Scientist: How does a protein grip a surface crowded with positive charges and offering few hydrophobic footholds? That is the problem at this site on the J domain of chaperone protein DnaJ from Buchnera aphidicola subsp. Cinara cedri.

The target is: DYYTTLNISNTASQLDIKRAYKKLAIKYHPDRNQGNKTAEEKFKKIKQAYEILSDTKKRNLYDQYG

The starting 94-residue minibinder is: PSPPLVSVVLAMLSQLTPRLARYIIEDAMKSEDNVLAFIDILEANFPDDPAVQEFIRELEAAGSFEERRRLIEELLEANKRVVRRLRAASGGSQ

The predicted pose of the binder on its target:
């Protein structure tokens, strides 16, 4: 679930989505987590969630069909 | 760069690579929303650093995005100067 991945509500605003993503992306950034496979996987999932949720059209489709 | 800005940069570089620190600062200047995300990053990573906390207060007190962007641009310039000096010190023994 993309909302769970970003630790936000499914009613979150686009601003909330951006803020959560940027904070988590820095936390799990490869530069800070070298050799940590769990952090690498989390970073990839965080980016995937943001790709969908940050675009309102993609988000609406996800909420409807995901 | 003022002493508070150099202190903010040094705090950032204690936790972040120069590339990542610069990216975060440059990204912050793109929009008001990005400034808010930048504040979130600073609060999460430097909650007890007095220079960082003062810089956050200055950003929050600024009256416009243009004023906030100017403050962050000054931080970017401080970041560039500090990184240049650190690299010169490490390479100057050559």
């Amino acid at each position: 679930d993309y909302y769970t991945t970003l630790n936000i509500s499914n009613t979150a605003s686009q601003l909330d989505i951006k803020r959560a993503y940027k904070k988590l992306a820095i936390k799990y950034h490869p530069d800070r987590n070298q050799g940590n496979k769990t952090a690498e996987e989390k970073f990839k999932k965080i980016k995937q969630a943001y790709e969908i949720l940050s675009d309102t059209k993609k988000r609406n489709l996800y909420d409807q069909y995901g | 760069p003022s002493p508070p800005l150099v202190s903010v940069v040094l705090a950032m570089l204690s936790q972040l690579t120069p590339r990542l620190a610069r990216y975060i600062i440059e990204d912050a200047m793109k929009s008001e929303d990005n400034v808010l995300a930048f504040i979130d990053i600073l609060e999460a990573n430097f909650p007890d650093d007095p220079a960082v906390q003062e810089f956050i207060r200055e950003l929050e007190a600024a009256g416009s995005f243009e004023e906030r962007r100017r403050l962050i641009e000054e931080l970017l310039e401080a970041n560039k100067r500090v990184v240049r000096r650190l690299r010169a010190a490490s390479g100057g023994s050559q």

Colleague: All structures and outcomes here are computed, not measured, and real binding may differ. Each variant is compared with the template, the best design so far.

Scientist: Would p.Asp40Glu bind better or worse than the starting design?

Colleague: Far worse, in the prediction. Binder Asp40, in helix 3, forms a salt bridge with target Arg19. Glutamate keeps the charge but adds a methylene, and no reliable binding arrangement emerges, suggesting that reach matters.

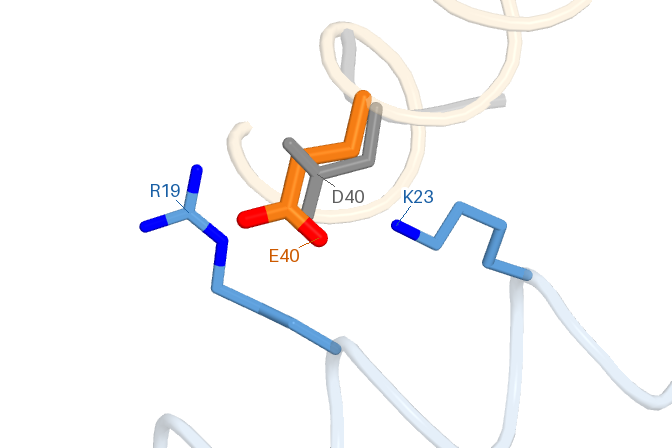
The p.Asp40Glu variant overlaid on the template's pose, with the old side chain gray, the new one orange, and target Arg19 and Lys23 blue. Dashes in these pictures mark polar contacts in a single prediction; the discussion ignores those that don't recur across predictions.

Scientist: Is binding lost with p.Asn34Tyr?

Colleague: Yes, predicted binding declines sharply. Binder Asn34, in helix 3, hydrogen-bonds to target Lys18. With tyrosine the binder's placement becomes uncertain, perhaps because a bulky ring cannot reproduce the small amide's geometry.

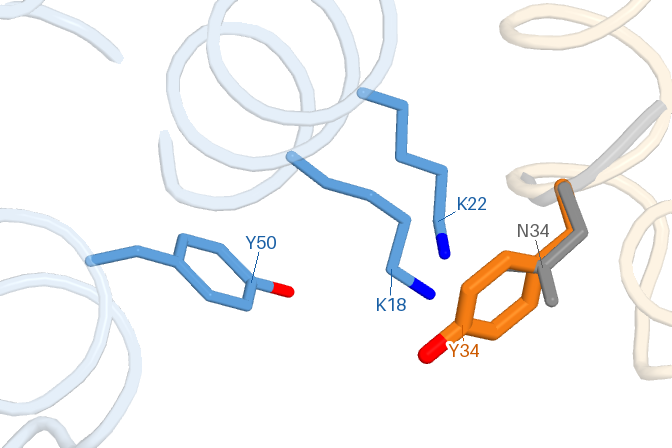
Overlay of p.Asn34Tyr on the template's pose, with target Lys18, Lys22 and Tyr50.

Scientist: What happens when the binder carries p.Asp40Asn?

Colleague: Binding is expected to deteriorate greatly. Asparagine is about aspartate's size but neutral, so it cannot form the salt bridge to target Arg19, and no convincing complex appears. Shape alone seems insufficient.

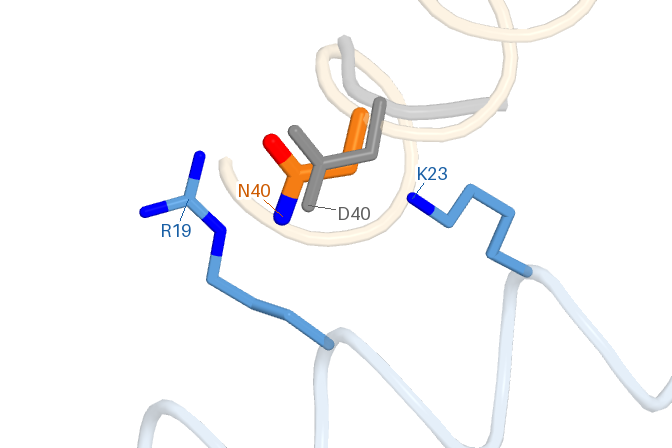
Overlay of p.Asp40Asn on the template's pose, with target Arg19 and Lys23.

Scientist: Can p.Val8Glu be regarded as beneficial?

Colleague: Yes, it is predicted to help, and this variant becomes the template. Neither residue at this helix 1 position steadily touches the target. Elsewhere, binder Asp33 gains a salt bridge to target Lys18, and binder Leu20 trades contact with target Ile26 for target Asp31. Binder Thr17 and Asn34 lose their hydrogen bonds to target Asp31 and Lys18, respectively. Extra negative charge may suit this basic site, but the contacts give no clear explanation.

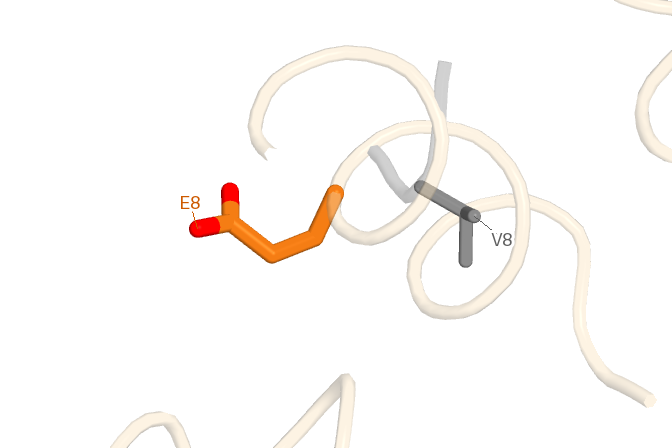
Close-up of p.Val8Glu, with no target residue near enough to draw.

Scientist: Is the binder worse after p.Leu16Ile + p.Ile24Phe + p.Leu36Tyr + p.Ala44Asp?

Colleague: Yes, much worse, as modelled. In the template, binder Leu16 in helix 1 meets target Arg32, and binder Ile24 in helix 2 meets target Ile26. Along helix 3, binder Leu36 lies against target Leu15 and Arg19, and binder Ala44 against target Lys23. The variant has no dependable placement. Added bulk or charge could disturb this packing, but no single substitution can be blamed.

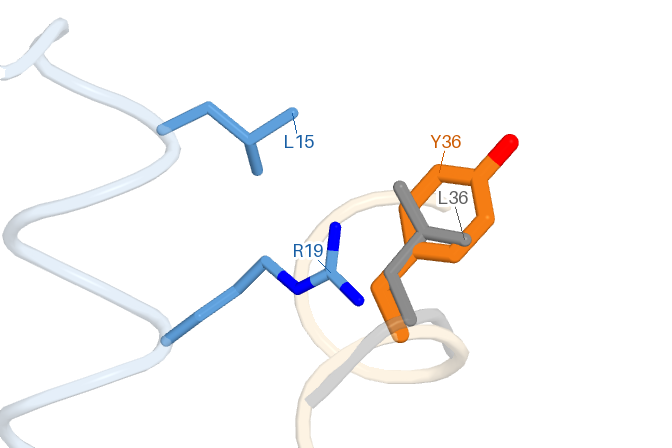
Overlay of p.Leu36Tyr on the template's pose, with target Leu15 and Arg19.

Scientist: Summarise the consequence of p.Leu16Phe + p.Leu36His + p.Ala37Thr + p.Asp40Ala.

Colleague: Greatly reduced predicted binding, with no trustworthy complex. The template's Leu16 touches target Arg32, while its Leu36, Ala37 and Asp40 converge from helix 3 on target Arg19. Removing the salt bridge is a plausible cause, though the other substitutions may contribute.

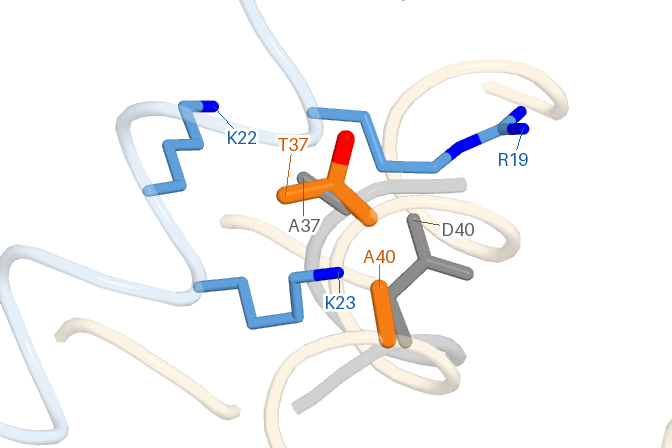
Close-up of p.Ala37Thr + p.Asp40Ala, with target Arg19, Lys22 and Lys23.

Scientist: Would p.Leu16Trp bind better or worse than the template?

Colleague: Neither; the prediction is about the same, so leucine stays. Tryptophan keeps the contact with target Arg32 and also reaches target Ile26. Binder Thr17 and Asn34 regain their hydrogen bonds, and binder Ile41 meets target Lys22. However, binder Asp33 loses its salt bridge and binder Leu20 leaves target Asp31, so gains and losses may cancel.

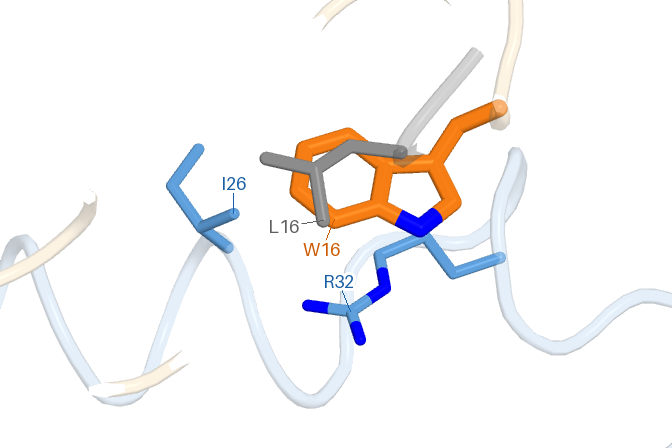
Close-up of p.Leu16Trp, with target Ile26 and Arg32.

Scientist: Is binding lost with p.Asn34Ser?

Colleague: Yes, computed binding falls steeply. Binder Asn34 only grazes target Lys18 and Lys22 in this template, yet serine leaves the complex unresolved. Those faint contacts hardly explain it, although the tyrosine result also suggests a preference for asparagine's shape.

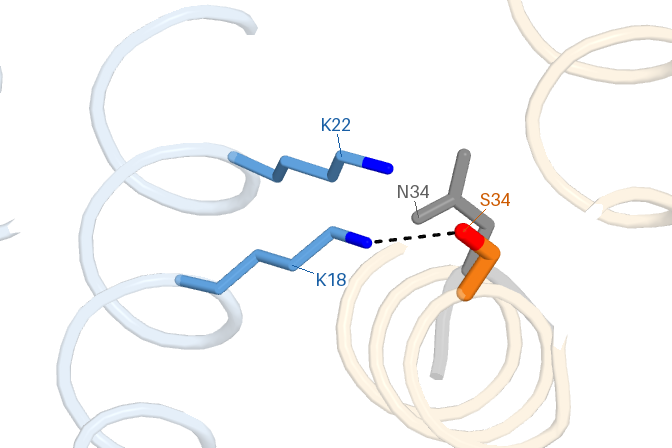
Close-up of p.Asn34Ser, with target Lys18 and Lys22.

Scientist: What happens with p.Asp40Tyr?

Colleague: Modelled binding deteriorates badly. A large neutral ring replaces the carboxylate paired with target Arg19, and the binder finds no clear position. Lost charge pairing probably matters, possibly compounded by crowding.

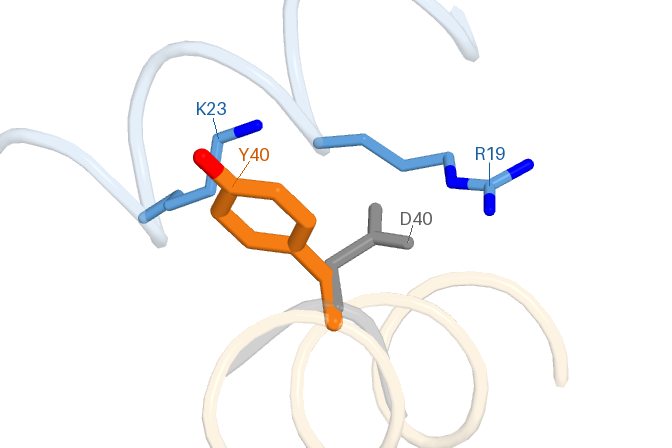
Overlay of p.Asp40Tyr on the template's pose, with target Arg19 and Lys23.

Scientist: Is p.Arg84Lys beneficial?

Colleague: No, it is predicted to be inconsequential, and is not kept. This helix 5 position stays positive and has no lasting target contact either way. Binder Ile41 gains contact with target Lys22, without evident benefit.

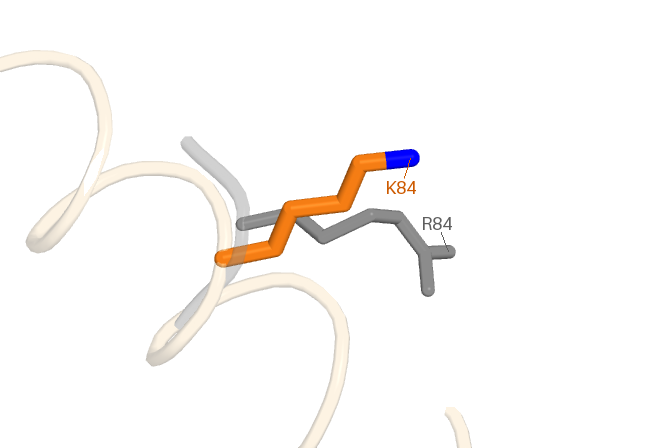
Close-up of p.Arg84Lys, with no target residue near enough to draw.

Scientist: Is the binder worse after p.Leu16Ile + p.Arg19Gly + p.Ser31Gln + p.Ile41Ala?

Colleague: Yes, it is expected to bind far worse. In the template, binder Arg19 in helix 2 forms a salt bridge with target Asp31. Binder Leu16 and Ile41 rest against target Arg32 and Ile26, respectively, and the binder's loop residue Ser31 brushes target Lys18. The variant cannot be placed reliably. Glycine removes a charge and may loosen the helix, while alanine shrinks a hydrophobic side chain, but their effects cannot be separated from the rest.

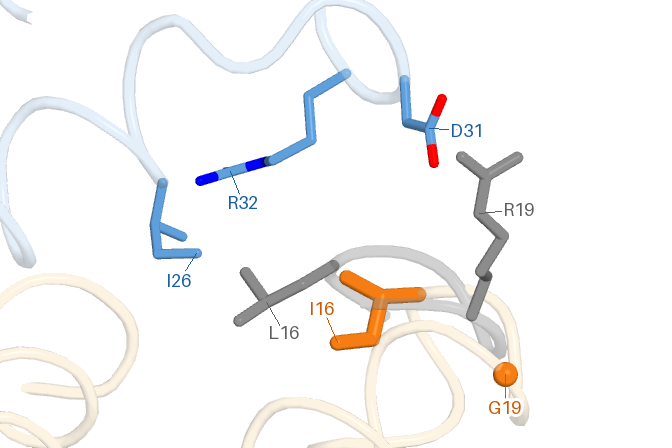
Overlay of p.Leu16Ile + p.Arg19Gly on the template's pose, with target Ile26, Asp31 and Arg32.

Scientist: Summarise the consequence of p.Asp40Lys.

Colleague: Severely reduced binding is predicted, with no well-defined complex. Lysine puts a positive charge where aspartate pairs with target Arg19, presumably turning attraction into repulsion.

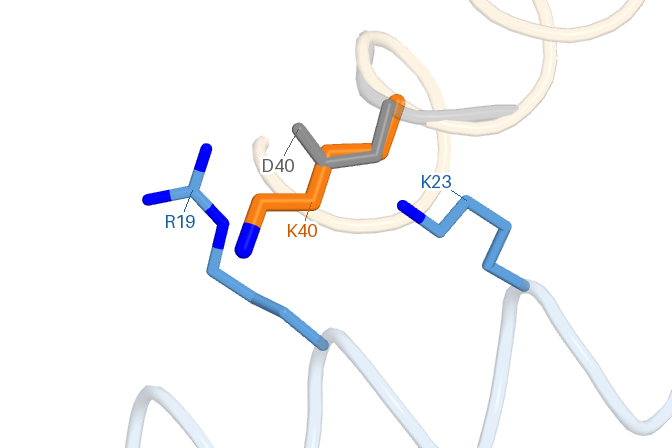
Overlay of p.Asp40Lys on the template's pose, with target Arg19 and Lys23.

Scientist: Would p.Thr17Arg bind better or worse?

Colleague: Far worse, by prediction. Binder Thr17, in the loop between helices 1 and 2, nestles against target Asp31. Arginine could in principle pair with that acid, but no credible arrangement results. It may be too long, or be repelled by target Arg32.

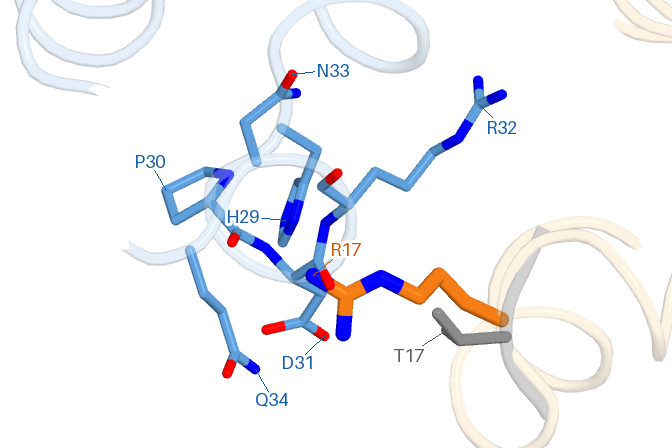
Overlay of p.Thr17Arg on the template's pose, with target residues including His29, Asp31 and Arg32.

Scientist: Is binding lost with p.Thr17Ser?

Colleague: No, predicted binding improves, and this becomes the template. Serine keeps the contact with target Asp31 and adds a hydrogen bond to it. Without threonine's methyl group, the hydroxyl may orient more easily. Meanwhile, target Lys18 regains its hydrogen bond with binder Asn34 and loses its salt bridge with binder Asp33.

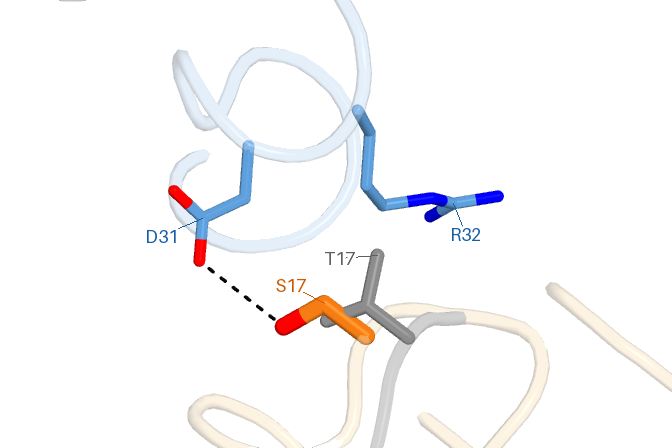
Close-up of p.Thr17Ser, with target Asp31 and Arg32.

Scientist: What happens with p.Leu20Gln?

Colleague: Binding is expected to weaken drastically. Binder Leu20, in helix 2, sits against target His29 and Arg32, whereas glutamine leaves the docking uncertain. A polar amide probably substitutes poorly for that compact hydrophobic surface.

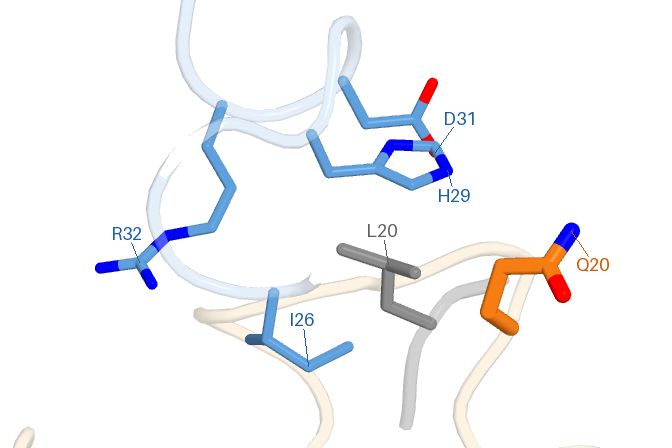
Overlay of p.Leu20Gln on the template's pose, with target Ile26, His29, Asp31 and Arg32.

Scientist: Can p.Leu20Phe be considered beneficial?

Colleague: No, it is modelled as strongly detrimental. Phenylalanine is hydrophobic too, yet no dependable interface replaces leucine's fit against target His29 and Arg32. Together with glutamine, this suggests that shape matters alongside hydrophobicity.

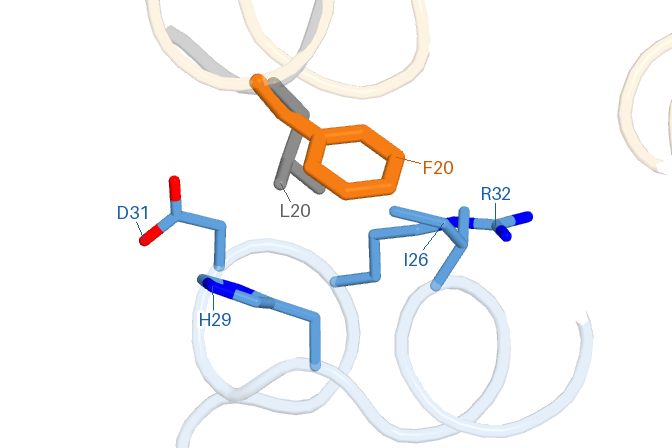
Overlay of p.Leu20Phe on the template's pose, with target Ile26, His29, Asp31 and Arg32.

Scientist: Is the binder worse after p.Met12Lys + p.Ser31Asp + p.Asp49Ser + p.Asn79Gln?

Colleague: No, it is predicted to bind better, and all four substitutions enter the template. Where serine only skims target Lys18, binder Asp31 forms a salt bridge with it. Binder positions 12 in helix 1, 49 in a loop and 79 in helix 5 lack steady target contacts before and after. The new bridge is a plausible explanation, but this variant does not isolate it.

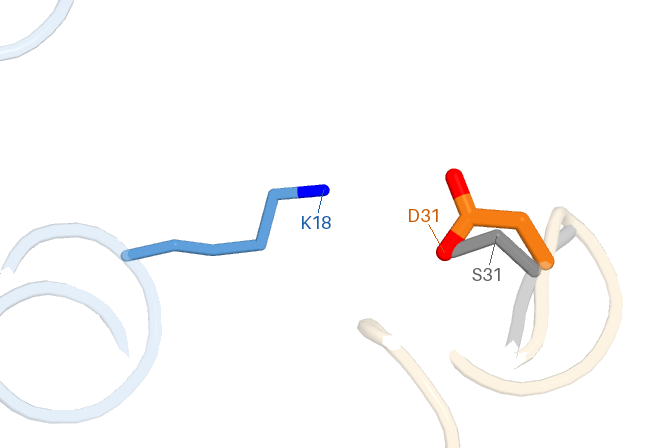
Close-up of p.Ser31Asp, with target Lys18.

Scientist: Summarise the consequence of p.Ile25Leu + p.Asp31Ser + p.Ala37Ser + p.Ser93Asn.

Colleague: Much reduced computed binding. Serine at binder position 31 gives up the bridge to target Lys18, and at position 37 it keeps contact with target Lys22 but loses target Arg19. Binder Asn34 switches its hydrogen bond from target Lys18 to Lys22, while binder Leu36 and Ile41 lose target Leu15 and Lys22, respectively. Binder positions 25 in helix 2 and 93 in helix 5 make no steady contact either way. The grip around helix 3 seems to loosen, though no substitution can be singled out.

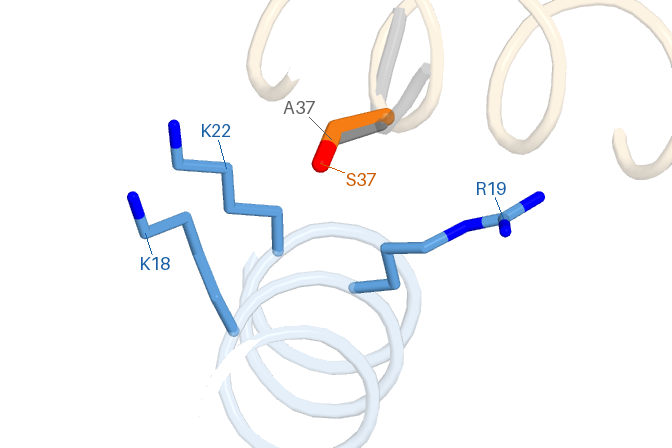
Close-up of p.Ala37Ser, with target Lys18, Arg19 and Lys22.

Scientist: Which design is best overall?

Colleague: The one carrying p.Val8Glu + p.Met12Lys + p.Thr17Ser + p.Ser31Asp + p.Asp49Ser + p.Asn79Gln. It has a confidently modelled interface and is predicted to bind far better than the start.

Its sequence is: PSPPLVSEVLAKLSQLSPRLARYIIEDAMKDEDNVLAFIDILEANFPDSPAVQEFIRELEAAGSFEERRRLIEELLEAQKRVVRRLRAASGGSQ

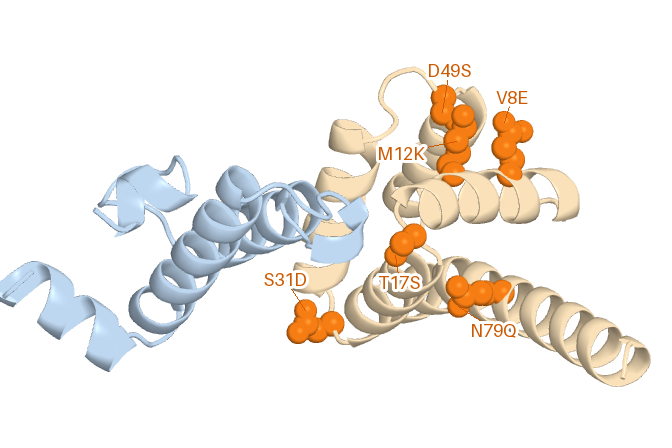
The final complex, with the target pale blue, the binder pale orange and side chains that differ from the start as orange spheres.

Scientist: What does this target want from a binder?

Colleague: The predictions favor well-placed acids along its basic helix. Binder Asp40, Asp27 and Asp31 pair with target Arg19, Lys22 and Lys18, respectively, and binder Asn34 adds a hydrogen bond to that same Lys18. The evidence is strongest for binder Asp40, where both charge and length appear necessary.

At the target's loop, they favor a small hydroxyl at binder position 17 and leucine at 20, with binder Arg19 bridging to target Asp31. Binder Ile24 and Ile41 cover target Ile26, while binder Leu36 and Ala37 flank target Arg19, though none of those four is varied alone. Binder position 16 accepts leucine or tryptophan.

They argue against lengthening, neutralising or reversing the charge of binder Asp40, and against tyrosine or serine at binder position 34, arginine at 17, and glutamine or phenylalanine at 20.